Shaping a nanobody against a Thiorhodovibrio anti-sigma factor antagonist

How does a binder cover a greasy patch while also satisfying the charges around it? That is the problem posed by this mostly helical site on an anti-sigma factor antagonist from Thiorhodovibrio, where leucine, methionine and phenylalanine lie beside serine, arginine, lysine and glutamate. Burying nonpolar surface usually pays, but polar groups that give up water need new partners.

The target sequence: MMPSNGQHLDRNTNSMDILVEKQSDALVFVIKGRLDGSTAPRLQEQLISQLAAAPVVILDCAALDYISSAGLRVLLLATKECKKAKRPFGICNLQNEVQEVFKMSGFSSIIGIFDSREQALEKLVPPA

The starting nanobody: EVQLVESGGGLVQPGGSLRLSCTTSTSVSSFYFVGWYRQAPGKQRELVASILNNGKKNYADSMKGRFTISRDNARNTVFLEMNNLTTEDTAVYYCNAMDDDDDDYVPEYWGQGTQVTVSS

Folding the sequences together gives this model.
Amino acid sequence: MMPSNGQHLDRNTNSMDILVEKQSDALVFVIKGRLDGSTAPRLQEQLISQLAAAPVVILDCAALDYISSAGLRVLLLATKECKKAKRPFGICNLQNEVQEVFKMSGFSSIIGIFDSREQALEKLVPPA
Amino acid sequence: EVQLVESGGGLVQPGGSLRLSCTTSTSVSSFYFVGWYRQAPGKQRELVASILNNGKKNYADSMKGRFTISRDNARNTVFLEMNNLTTEDTAVYYCNAMDDDDDDYVPEYWGQGTQVTVSS
């Protein structure tokens, strides 16, 4: 159960924007704002509904300012779902404070972290 | 029905030590992730230490050498040893666990929290 009280999750969904782009053979989720208990369910839903749209999945986090345990949970689920679907998955452009959270969680050892979207594409998208 | 119960909080003077315990109602080794979070008044809840099912331990840089996380599988307990405490460590400390046995769902559990107060 999340530590948040009540159902204020819907009231805070405007604190995160998701843009879904297709680039080469990758589906790129561009995340802006906060990935917390009020916004994480929306990312989870968009991920699950669009997994089949491309063979590679990338989260571009250049504008991601904050991540909570609920956000980390969604990223673990995304890793599991992409592994099950045999779709490479990676995250790029983490800001320093968010990158520290990934380090503290230990999830950097199981999720591909890249400095840039271009690096993520180079490493995850098979050569033509 | 999974329960996490924290204990070991209390009042301690600066420079002191505490050991927090998180006892789980199921096998603690079944969780992919167990983390200690804290929340000071007026602050957002923050992760301070974690231990993965493979035993890897992770810490916030600000905790350098002061905090130690460990797991006792026989007692279904995860510990947080806290040394050289300062008033900035005053917070409610929460145990969090994530299970990864389910392909379509990642169950997440929280304890009720235990208060740590560092004050002269």

Residues are numbered sequentially along each chain, without an antibody numbering scheme. All structures and outcomes here are computed predictions, plausible but untested by experiment. Each trial edits the baseline, meaning the best nanobody so far, whose binding loops are CDR1, CDR2 and CDR3.

1. Q: In the binder's CDR2, S50 hydrogen-bonds to the backbone of target M104 and S105. What does S50Y do?

A: It underperforms badly in silico. The model cannot settle on a bound arrangement. Tyrosine keeps a hydroxyl but carries it on a long, rigid ring, which probably does not fit so near the target backbone.

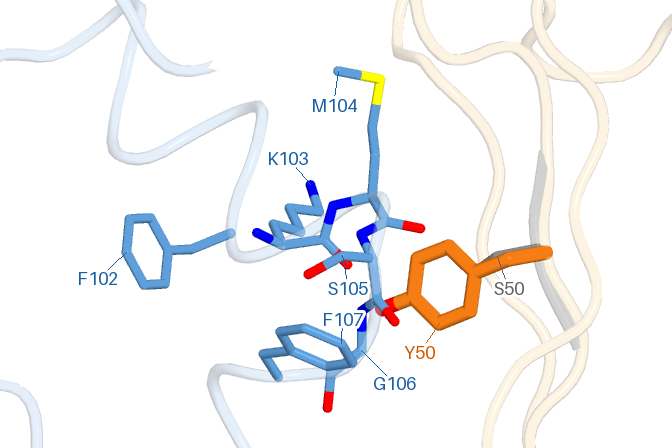
S50Y overlaid on the baseline pose near target M104 and S105, with the old side chain gray, the new one orange and target residues blue. Each close-up shows one of several predicted models, with close polar atoms joined by dashes; the description keeps to bonds found in a majority of the models.

2. Q: Binder N58, also in CDR2, rests against target M104 and S105. How does N58D fare?

A: The edit is predicted to impair binding, and no reliable complex emerges. Aspartate is about the size of asparagine, so the likely cost is a negative charge beside a methionine and backbone carbonyls.

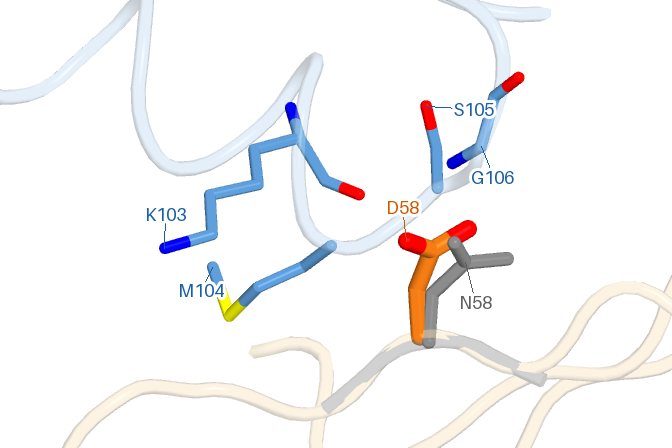
N58D overlaid on the baseline pose beside target M104 and S105.

3. Q: In CDR3, binder D102 hydrogen-bonds through its backbone to target K80. What follows from reversing its charge with D102K?

A: Predicted binding is essentially unchanged, and the baseline stays. Lysine keeps the backbone bond, although some packing is lost elsewhere. A main-chain contact plausibly cares little about the side chain.

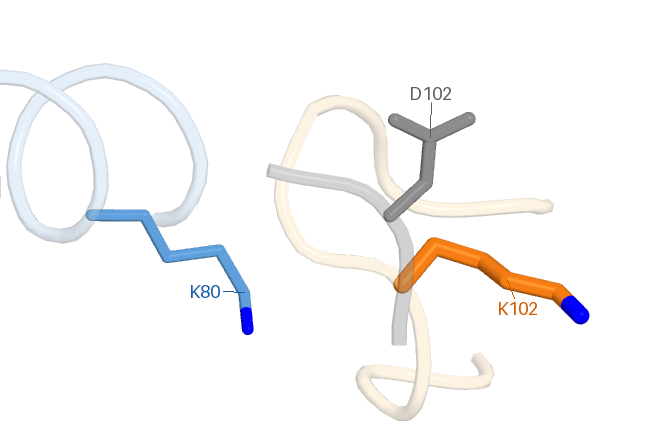
D102K beside target K80.

4. Q: In the binder's CDR3, D103 only grazes the target, while E108 hydrogen-bonds to target S69 and forms a salt bridge with R73. What about D103N with E108D?

A: The calculation strongly disfavors the pair and yields no trustworthy pose. The shorter aspartate may fail to reach the glutamate's partners, but neither edit is tested alone.

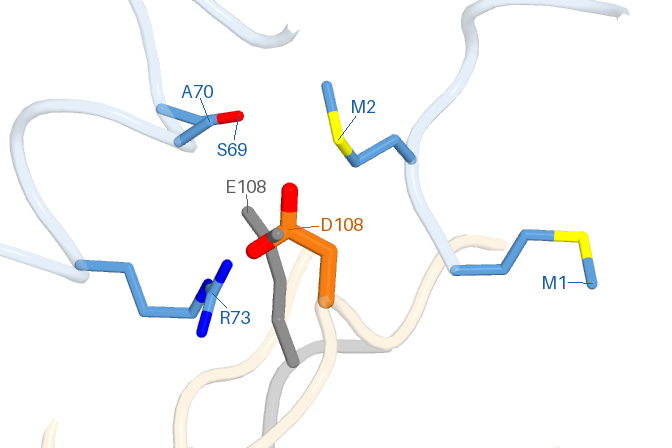
E108D overlaid on the baseline pose near target S69, A70 and R73.

5. Q: What happens when S50W puts tryptophan in place of the binder serine that bonds to the backbone of target M104 and S105?

A: The result is a predicted loss, with no dependable placement. Crowding and a missing hydroxyl are likely causes, though the penalty is milder than for tyrosine, so size is not the whole explanation.

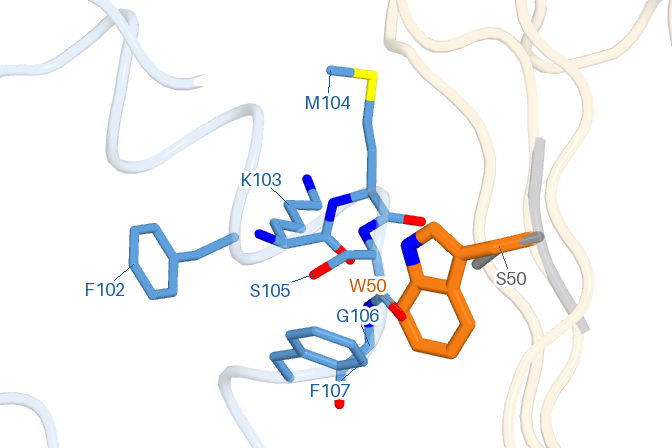
S50W overlaid on the baseline pose near target M104, S105 and G106.

6. Q: Binder L52 touches target G106, binder N58 meets target M104 and S105, and binder V106 lies against target R73, L76 and L77. How do L52Y, N58I and V106T perform together?

A: By the model, this variant is far less likely to bind, and its position is unresolved. Threonine brings a hydroxyl toward the target's leucines, while the CDR2 edits change shape at close quarters. Any of them could be responsible.

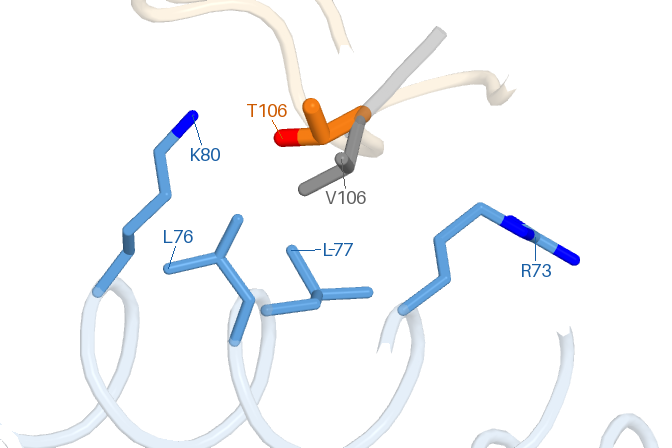
V106T overlaid on the baseline pose near target R73, L76, L77 and K80.

7. Q: M98, in the binder's CDR3, leans on target S69 and R73. What is the effect of M98S?

A: A large predicted loss follows, without a convincing complex. Serine is probably too small and polar to fill the space beside the hydrocarbon stem of the target's arginine.

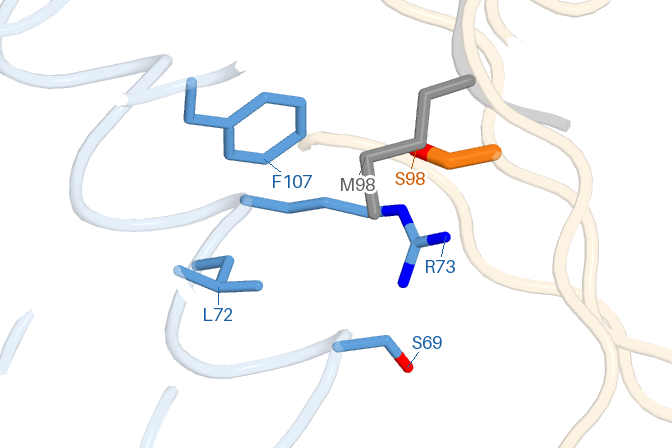
M98S with target S69, L72, R73 and F107.

8. Q: Binder N58 contacts target M104 and S105, and binder D100 in CDR3 sits against target K80. What comes of N58I plus D100Q?

A: The combination is predicted to impair binding severely, and no clear pose survives. N58I also appears in trial 6, which casts suspicion on its branched side chain without isolating it.

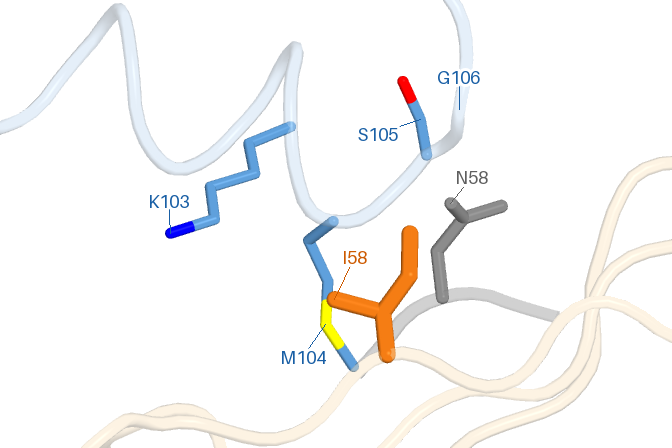
N58I with target K103, M104, S105 and G106.

9. Q: In CDR1, binder F33 presses against target S105 and F107. How does F33M compare?

A: It outperforms the baseline in silico and is carried forward. Methionine retains only the contact with target S105, and some packing disappears elsewhere. However, binder Y32 and N58 gain hydrogen bonds to the backbone of target G106 and M104, respectively. A flexible chain may let these neighbors settle better than a rigid ring does.

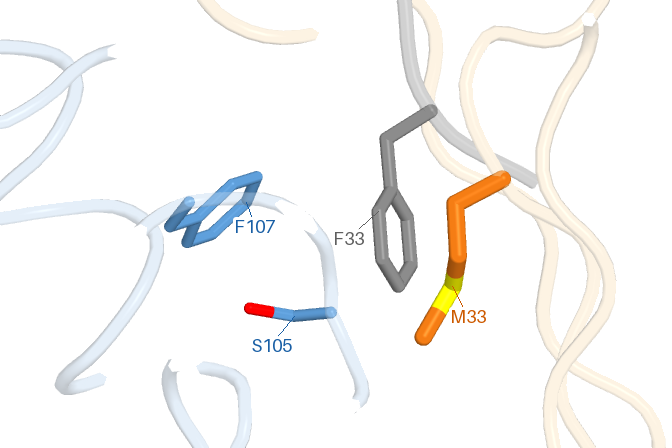
F33M with target S105 and F107.

10. Q: In this baseline, binder D100 forms a salt bridge with target K80. What does D100A change?

A: The calculation favors it, so it joins the baseline. Alanine hydrogen-bonds to target K80 through its backbone, and binder Y32 gains a bond to target S109. Exposed salt bridges are often worth little, and a small residue may let the main chain approach instead.

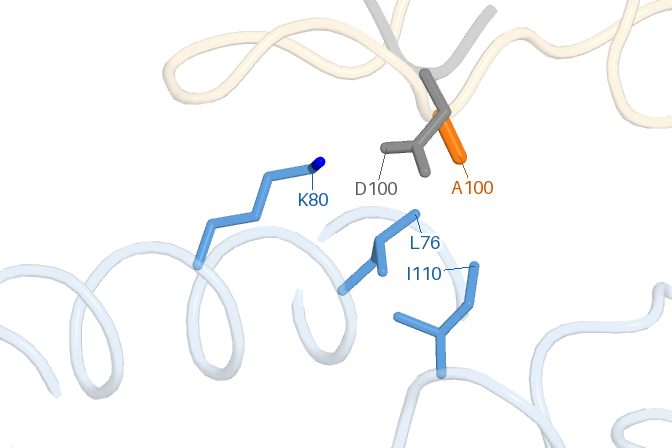
D100A with target L76, K80 and I110.

11. Q: Binder S50 now bonds to the backbone of target M104. Where does S50I lead?

A: It leads to a steep predicted loss, and the model finds no firm docking position. Isoleucine's side chain cannot hydrogen-bond, and its bulk probably crowds this spot, as the aromatic replacements appear to.

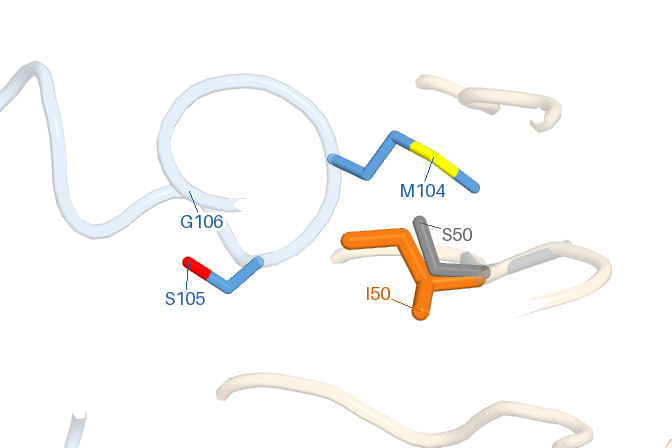
S50I overlaid on the baseline pose near target M104, S105 and G106.

12. Q: Binder N58 touches target M104 and bonds to its backbone, while binder M98 contacts target S69, R73 and F107. What do N58G and M98L do together?

A: They are predicted to improve binding, and both are kept. Glycine only brushes target M104, and leucine rests on target R73. Binder Y32 trades its contacts with target G106, F107 and S109 for L76 and the S105 backbone, while binder Y37 meets target S69. Leucine preserves the nonpolar bulk that serine lacks, and glycine may make room, but their contributions cannot be separated.

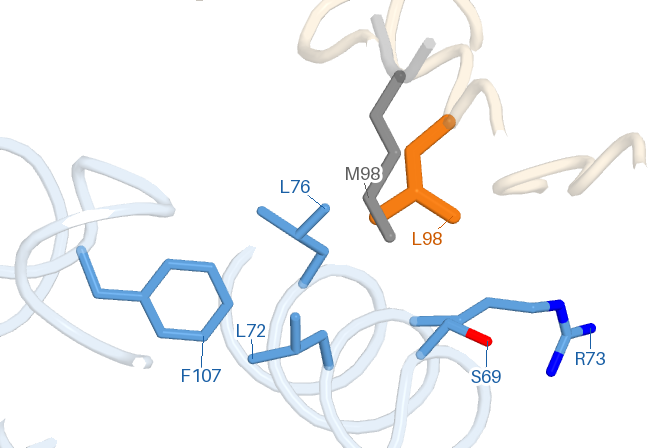
M98L with target S69, L72, R73, L76 and F107.

13. Q: Binder V106 in CDR3 nestles among target R73, L76, L77 and K80, with its backbone bonded to that arginine. How does V106W fare?

A: It is much less likely to bind, by the model. Tryptophan keeps only target L76, and distant contacts break, including the bond from binder Q44 to target R34. The large ring seems to displace the nanobody.

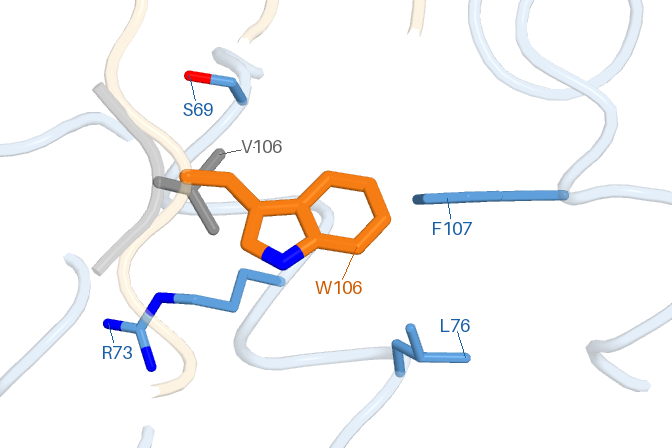
V106W with the old binder overlaid on the new pose, near target S69, R73, L76 and F107.

14. Q: Binder M33 lies against target S105. What is the result of M33L?

A: This edit underperforms in silico. Leucine still touches target S105, but binder V106 loses its backbone bond to target R73. The local contacts do not explain the result, though methionine's flexibility may again matter.

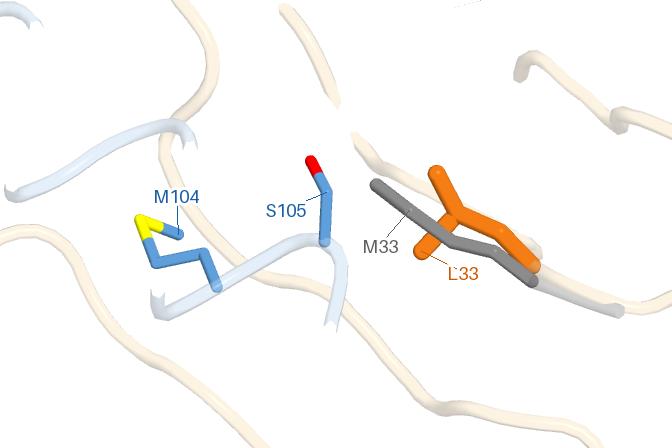
M33L with target M104 and S105.

15. Q: Binder F31 in CDR1 and P107 in CDR3 make no lasting target contact, and binder D103 skims target K80 and K84. What about F31L, D103E and P107G?

A: The set brings a predicted gain and becomes the baseline. The longer glutamate reaches target K84, while the other edited residues still lack steady contacts. Elsewhere, binder S50 settles against target M104, binder N96 hydrogen-bonds to target S69, and binder L98 meets target L76. Extra reach or a more pliable CDR3 could help, but no single edit can claim the credit.

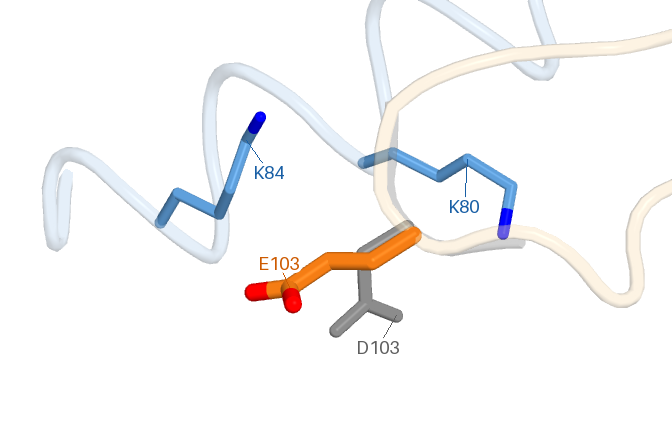
D103E with target K80 and K84.

16. Q: Binder S50 touches and bonds to target M104, binder L52 rests on target S105, and binder Y105 in CDR3 hardly reaches target K80. How do S50Q, L52H and Y105W perform?

A: They are heavily disfavored by the calculation, which gives no credible bound structure, so the baseline stands. Glutamine fits the pattern of larger residues faring poorly at binder position 50, although the other edits may contribute.

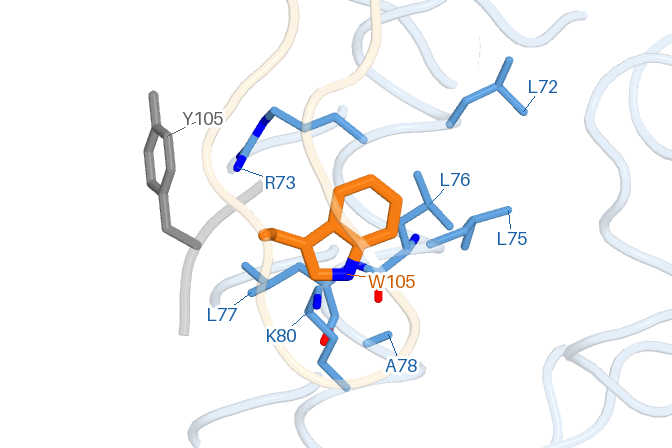
Y105W overlaid on the baseline pose near target R73, L76, L77 and K80.

The best design overall comes from trial 15. It carries F31L, F33M, N58G, M98L, D100A, D103E and P107G, far outperforms the start in silico, and has a confidently modelled interface.

Its sequence: EVQLVESGGGLVQPGGSLRLSCTTSTSVSSLYMVGWYRQAPGKQRELVASILNNGKKGYADSMKGRFTISRDNARNTVFLEMNNLTTEDTAVYYCNALDADDEDYVGEYWGQGTQVTVSS

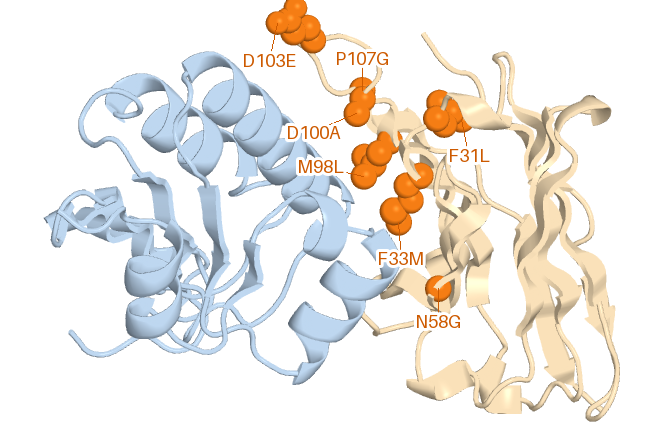
The final complex, with the target pale blue, the binder pale orange and side chains that differ from the start as orange spheres.

What does this target want from a binder? Around target M104 and S105, the predictions favor a close approach with hydrogen bonds to the backbone, supplied by binder S50 and Y32. Binder position 50 does best as a small serine, and position 33 as a flexible methionine rather than phenylalanine or leucine. Glycine is accommodated at binder position 58, at least alongside M98L.

Along target L72, R73, L76 and L77, the model prefers moderate nonpolar side chains, namely binder L98 and V106. Polar contacts surround them: binder N96 and E108 bond to target S69, the backbones of binder A100 and D102 hold target K80, and acidic binder E103 and D104 meet target K84. The nanobody's unedited framework adds Y37 and W110 against target S69, L47 against target M104, and Q44 bonded to target R34.

The predictions argue against enlarging binder S50, putting a negative charge at 58, placing a small polar residue at 98, or forcing a large ring into 106. Isoleucine at 58 and a shorter acid at 108 are also suspect, though that evidence comes only from combined edits.